The target was the cell shape-determining protein MreC from Branchiibius, possibly a single domain of it: MAAAATLGIAVVDQASPHLFTPVRDVAADVWSPLQRAAGSTDERVRTLTEQRDAATRQLADAQQLRADRAAVEKLLGSSAAAGHTLRAAQVIAFETNPKTAVVQRITLDVGSNNGIHQDRAVISADGLVGRVTAVAKTSCEVTLVTDPSSVVAARVGSGVLGTVTGRSPTGVAAHPPGDVSVIVVAGGQVARGDQVTTLGSLGGTPYPPGLVIGTVTAVDPASDTRAPSATVRPAIDLSSLDVVGVLTS

The starting design was a 93-residue minibinder: DDDDDDDDDDDDDDERALARLVEQLIALLAAYLRSPNREELAAQILEYVDELADNPAFRYYLDAIFRFLLAMFAGQPEAREFIEELMRRFRRR

The site on the target combined strands and loops. The strands offered a largely nonpolar surface that included Val151, Val152, Ala153, Leu161, Gly162, Thr163 and Val185. Around it lay loops carrying Gly187 and Gly188, the stretch from Leu199 to Tyr207, and the stretch from Asp224 to Pro228. The binder met this site mainly through its third helix.

All structures were computed rather than measured, as was each verdict on whether a mutation improved binding, impaired it or left it alone. Each mutant was made from, and compared with, the best design so far, called the baseline.

## Mutant 1: position 74

The first mutation put valine in place of Ala74, a residue in the loop after the binder's third helix that rested against target Pro206. Computed binding went up, and this mutant became the baseline. Valine kept the proline contact and also reached target Tyr207, while binder Ile65 gained a contact with target Val185. The extra nonpolar packing may have helped in this design, although the local and distant changes could not be separated.

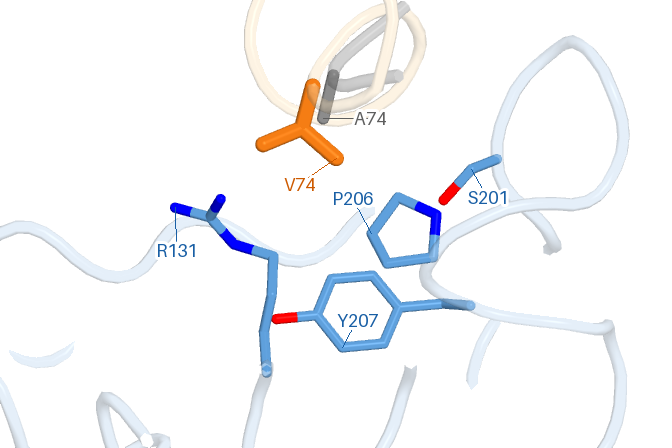
Valine (orange) in place of binder Ala74 (gray), with target Arg131, Ser201, Pro206 and Tyr207 in blue. In every panel, a dashed line is a polar contact in that particular model; a bond that most other predictions lack is treated as absent in the text.

## Mutant 2: position 70

Phenylalanine was tried in place of Leu70, which sat on the binder's third helix and only grazed target Val151. The mutation was predicted to be neutral, and leucine stayed. The ring lay more fully against Val151, but closer contact with that side chain was apparently too little to matter.

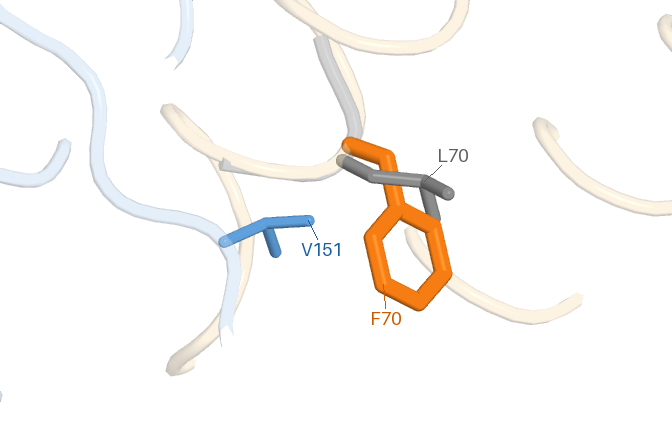
Phenylalanine in place of binder Leu70, beside target Val151.

## Mutant 3: position 61

This mutant carried arginine in place of Tyr61, a third-helix residue that leaned on target Ala227. The modelled interaction got stronger, and Arg61 joined Val74 in the baseline.

Arginine lay along target Ala227 and Pro228 and formed a hydrogen bond to the backbone of target Val185. Its long side chain probably suited the spot because the carbon portion could pack while the tip reached a carbonyl oxygen. Other changes may have contributed, since binder Glu15 gained hydrogen bonds to the backbone of target Gly187 and Gly188. Meanwhile, binder Ile65, Phe68 and Val74 lost their respective contacts with target Val185, Thr163 and Tyr207.

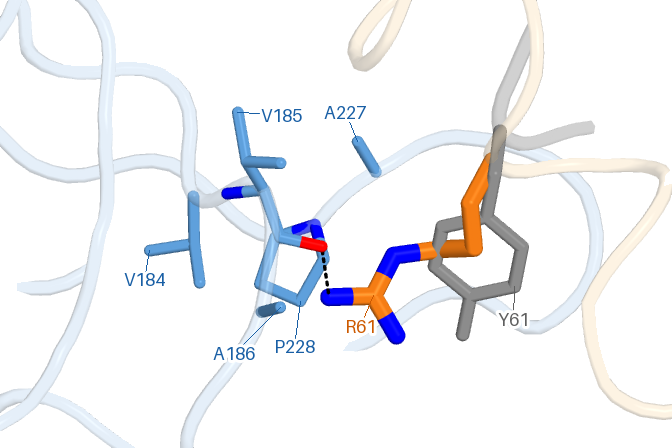
Arginine in place of binder Tyr61, with target Val184, Val185, Ala186, Ala227 and Pro228.

## Mutant 4: position 60

Next came asparagine in place of Tyr60, whose ring extended from the third helix to the target loop at Asp224, Thr225 and Arg226. Computed binding held about level, so the baseline kept its tyrosine. Asparagine gave up the packing and made a hydrogen bond to the backbone of Asp224. Either the exchange was even, or this position contributed little to begin with.

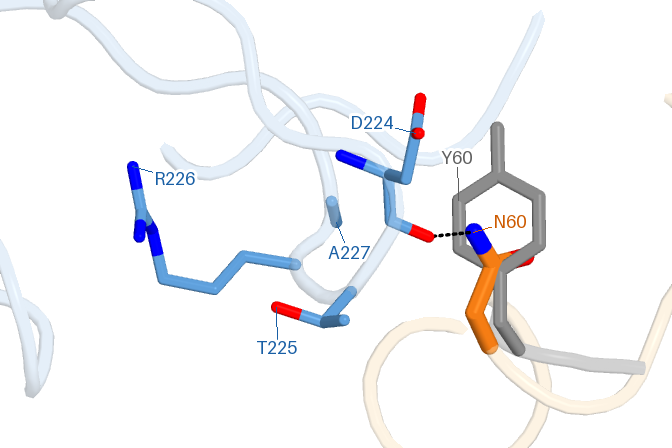
Asparagine in place of binder Tyr60, near the target loop from Asp224 to Ala227.

## Mutant 5: position 15

On the binder's first helix, leucine went in place of Glu15, which had touched target Gly187 and Gly188 and hydrogen-bonded to their backbone. The mutation was predicted to be harmful and was not carried forward.

Leucine still lay against the glycines, and its own backbone bonded to that of Gly187. Binder Phe68 also recovered its backbone hydrogen bond to target Thr163. The side-chain hydrogen bonds were gone, however, and a hydrocarbon was probably a poor partner for the exposed peptide groups of a glycine loop.

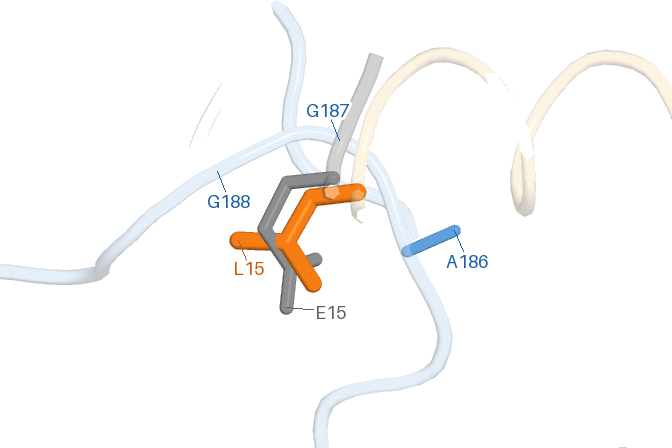
Leucine in place of binder Glu15, with target Ala186, Gly187 and Gly188.

## Mutant 6: position 15

Glycine in place of Glu15 removed the side chain that had bonded to target Gly187 and Gly188. Computed binding went down, and glutamate was retained. Glycine only brushed target Ala186 and Gly187. Elsewhere, binder Phe68 and Val74 regained target Thr163 and Tyr207, respectively, while binder Arg67 came near the similarly charged target Arg167. Losing a polar side chain at the loop was a plausible cause, though glycine's low helix propensity or the charge repulsion could also have played a part.

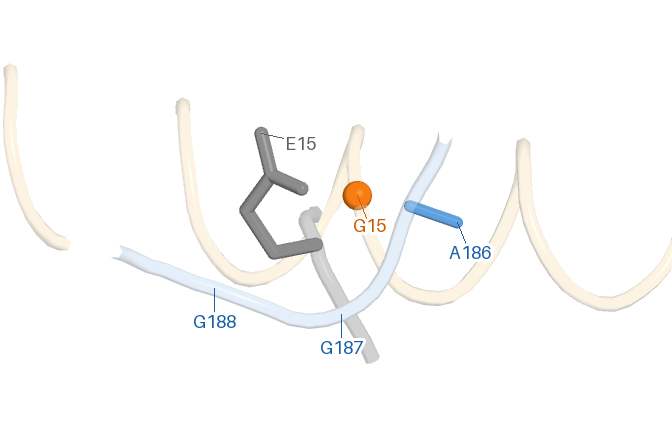
Glycine in place of binder Glu15, shown with target Ala186, Gly187 and Gly188.

## Mutant 7: position 71

Tryptophan was placed on the third helix in place of Ala71, which sat against target Val151, Val152 and Ala153. This was predicted to weaken binding, and the baseline stood.

Of those partners, tryptophan kept only Val151, and the binder shifted on the target. Binder Ala19, Val22 and Phe68 picked up packing with target Ala186, Leu161 and Thr163, respectively, while binder Tyr60 left the target loop at Asp224 to Arg226. The bulky indole probably could not fit where the methyl group had been, and the new arrangement seemed not to repay the cost.

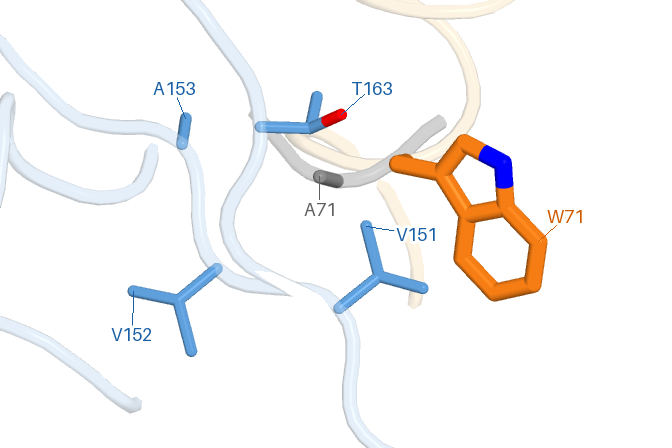
Tryptophan in place of binder Ala71, with target Val151, Val152, Ala153 and Thr163.

## Mutant 8: position 60

Serine in place of Tyr60 took away the binder ring that covered target Asp224, Thr225 and Arg226. The mutation was predicted to be harmless, with no gain to change the baseline. Serine touched only Thr225. That so small a residue could stand in for tyrosine suggested that broad coverage of this loop was worth little.

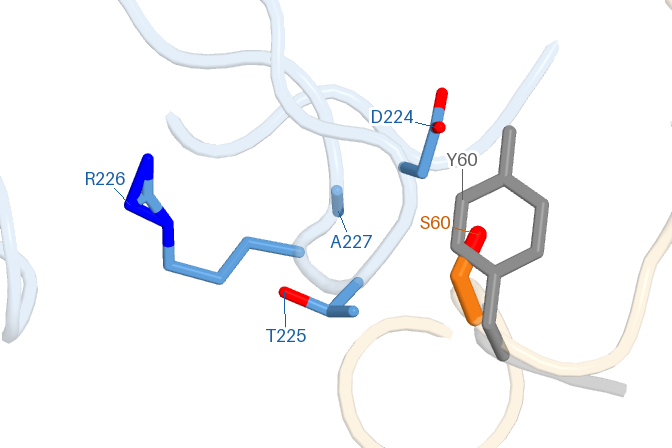
Serine in place of binder Tyr60, alongside target Asp224, Thr225, Arg226 and Ala227.

## Mutant 9: position 74

The binder loop received asparagine in place of Val74, which in the current baseline packed only against target Pro206. The modelled interaction was essentially unchanged, and valine remained. Asparagine also rested on Pro206, so that contact apparently did not require a strictly nonpolar side chain.

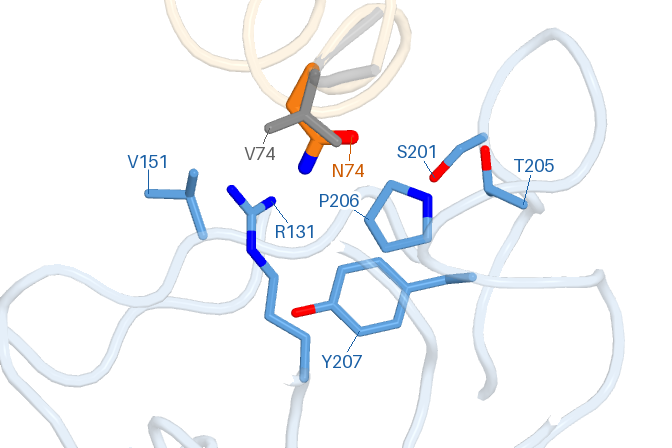
Asparagine in place of binder Val74, with target residues including Thr205, Pro206 and Tyr207.

## Mutant 10: position 71

This mutant had tyrosine in place of Ala71, the small binder residue facing target Val151, Val152 and Ala153. The predicted effect was neutral, so alanine was kept.

As with tryptophan, the binder moved and the ring retained only Val151. Binder Ala19 reached target Ala186, binder Val22 traded target Val185 for Leu161, and binder Tyr60 lost target Asp224 and Thr225. This time a salt bridge also formed between binder Glu23 and target Arg155. It may have offset the cost of accommodating a ring, which would explain why the two aromatic residues fared differently.

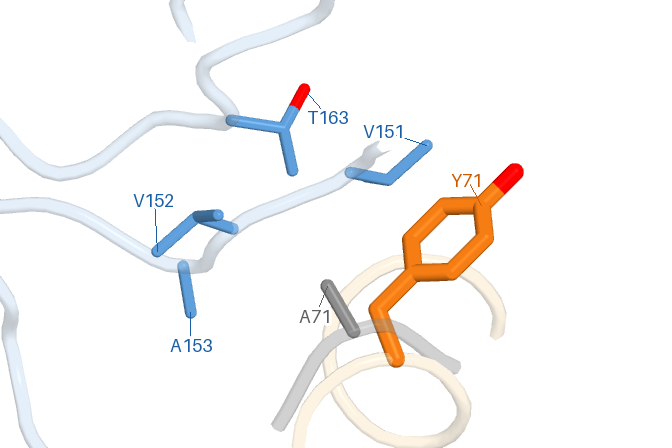
Tyrosine in place of binder Ala71, near target Val151, Val152, Ala153 and Thr163.

## Mutant 11: position 67

Lysine was introduced in place of Arg67, a third-helix residue in only glancing contact with target Thr163. Computed binding stayed about the same, as did the baseline. Lysine likewise scarcely reached Thr163, and exchanging one long, positively charged side chain for another presumably gave the target nothing new.

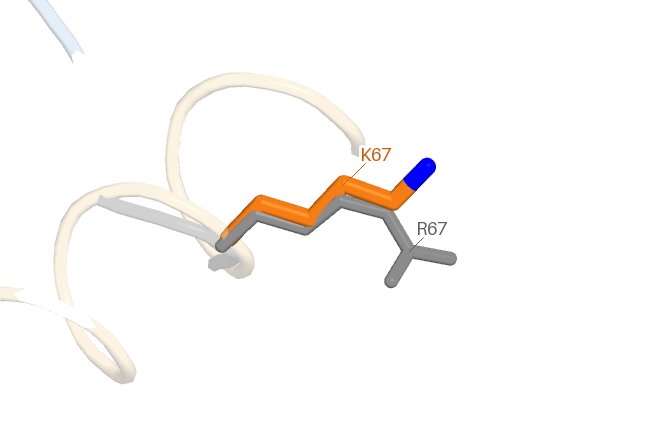
Lysine in place of binder Arg67, with no target residue close enough to be drawn.

## Mutant 12: position 60

Histidine in place of Tyr60 changed the binder ring lying against target Asp224, Thr225 and Arg226. It was predicted neither to strengthen nor to weaken binding and was not adopted. Histidine made only marginal contact with the same residues. Together with asparagine and serine, it pointed to a tolerant position that carried little of the interaction.

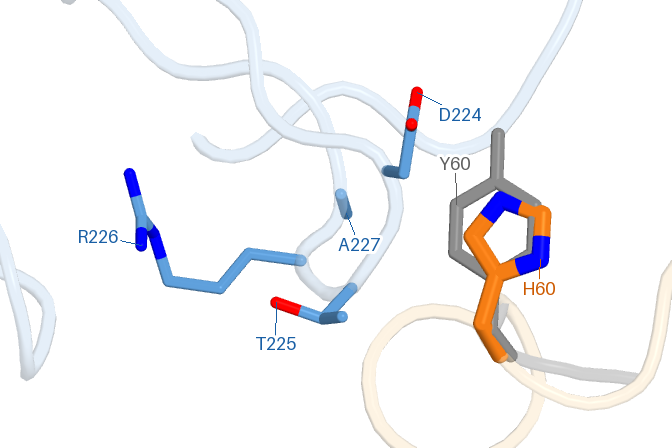
Histidine in place of binder Tyr60, with the target loop from Asp224 to Ala227.

## Mutant 13: position 67

Leucine was then tried in place of Arg67, the charged binder residue that skimmed target Thr163. The mutation was predicted to be beneficial, and the new baseline carried Arg61, Leu67 and Val74.

Leucine settled against target Val151 and Thr163. A branched hydrocarbon probably matched their methyl groups better than arginine or lysine, whose charged ends favor water. Binder Phe68 regained its backbone hydrogen bond to target Thr163, and binder Val74 again reached target Tyr207. At the same time, binder Tyr60 lost target Asp224 and binder Met72 lost target Leu199.

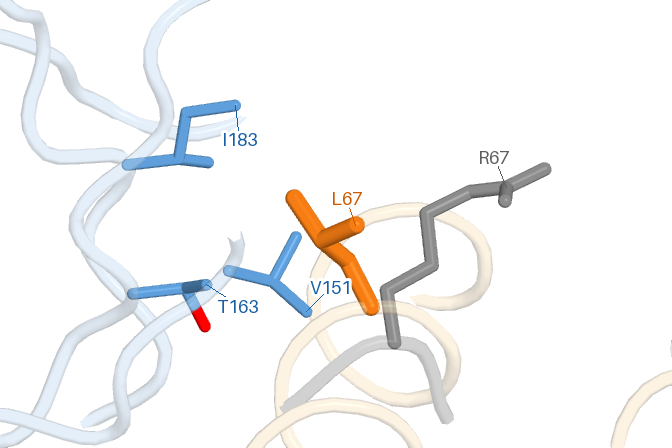
Leucine in place of binder Arg67, with target Val151, Thr163 and Ile183.

## Mutant 14: position 74

Alanine in place of Val74 restored the binder's original loop residue, at a point when valine touched target Pro206 and Tyr207. Computed binding showed little change, and the baseline kept valine.

Alanine held on to Pro206 but not Tyr207, while binder Tyr60 and Gln76 gained contacts with target Asp224 and Leu202, respectively. Those may have compensated, or valine's early advantage may have faded once Arg61 and Leu67 were present. The contacts did not settle the question.

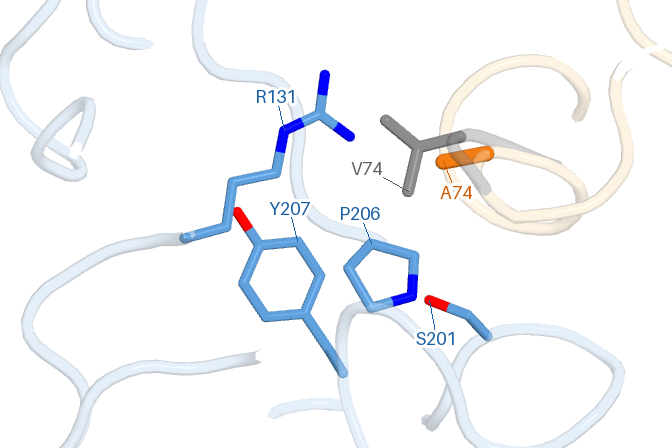
Alanine in place of binder Val74, shown with target Arg131, Ser201, Pro206 and Tyr207.

## Mutant 15: position 68

Tryptophan went in place of Phe68, a third-helix residue nestled among target Ala153, Leu161, Gly162, Val185 and Leu199, with its backbone bonded to target Thr163. The modelled interaction got weaker, so phenylalanine stayed.

Tryptophan added a hydrogen bond to the backbone of Gly162 but lost Ala153 and Leu161, keeping its other partners. On the binder's first helix, Val22 and Ala30 parted from target Val185 and Leu202, respectively. The larger ring probably fitted this nonpolar patch less closely, at a cost the new hydrogen bond could not cover.

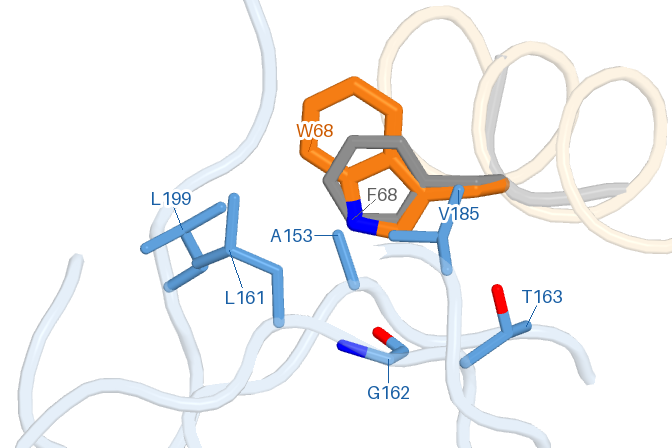
Tryptophan in place of binder Phe68, among target Ala153, Leu161, Gly162, Thr163, Val185 and Leu199.

## Mutant 16: position 15

The binder's first helix received asparagine in place of Glu15, which in this baseline hydrogen-bonded to the backbone of target Gly187. The mutation was predicted to be neutral, and glutamate was kept.

Asparagine rested against Gly187 without that bond, and binder Ile65 replaced binder Val22 as a partner of target Val185. Set beside leucine and glycine, this suggested that polarity mattered more than the charge or a particular hydrogen bond, although those mutants had been made from an earlier baseline.

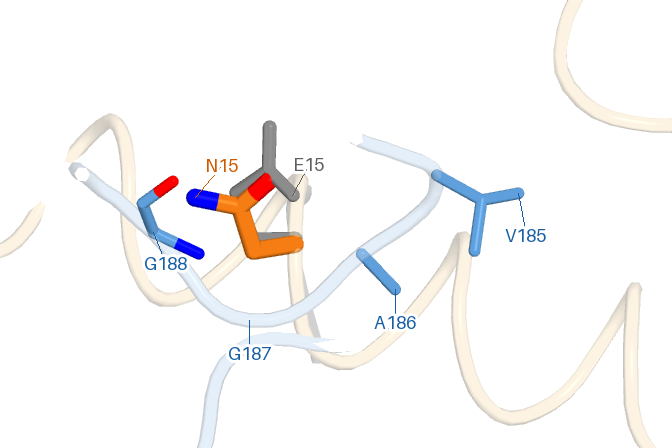
Asparagine in place of binder Glu15, near target Val185, Ala186, Gly187 and Gly188.

## The final design and what the target favored

The best design overall was mutant 13, with arginine in place of Tyr61, leucine in place of Arg67 and valine in place of Ala74. Its predicted binding was far better than that of the starting design, and its interface was modelled with confidence.

Its sequence was: DDDDDDDDDDDDDDERALARLVEQLIALLAAYLRSPNREELAAQILEYVDELADNPAFRYRLDAIFLFLLAMFVGQPEAREFIEELMRRFRRR

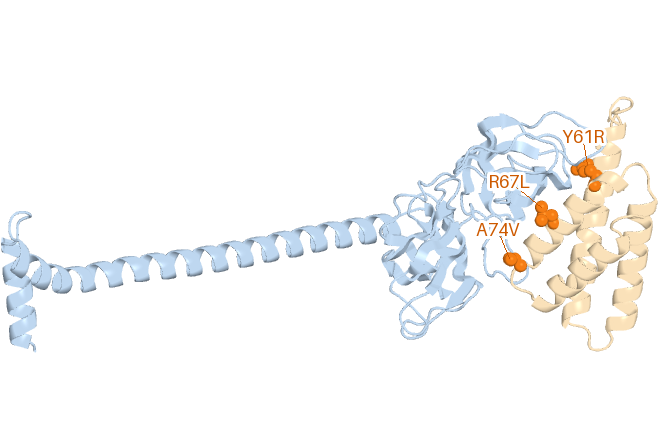
The whole final complex, with the target in pale blue, the binder in pale orange and the side chains of binder Arg61, Leu67 and Val74 as orange spheres.

The predictions favored a helix presenting a closely fitted nonpolar face to the target's strands. On the binder, that meant phenylalanine at 68 against the patch around target Ala153 and Leu161, leucine at 67 against target Val151 and Thr163, and alanine at 71, which neither aromatic replacement bettered. Binder Met72 and Phe73 engaged target Leu202 but were never varied, so their importance remained untested.

Where the target exposed its backbone, the predictions favored polar side chains on the binder: arginine at 61 reaching target Val185, and glutamate or asparagine at 15 beside target Gly187. Binder position 60 accepted every replacement tried. At binder position 74, valine was predicted to be helpful at first, but asparagine and alanine each matched it in later baselines.

The binder choices to avoid, by these predictions, were tryptophan at 68 or 71, leucine or glycine at 15, and a positively charged side chain at 67, where leucine made better use of the target's surface.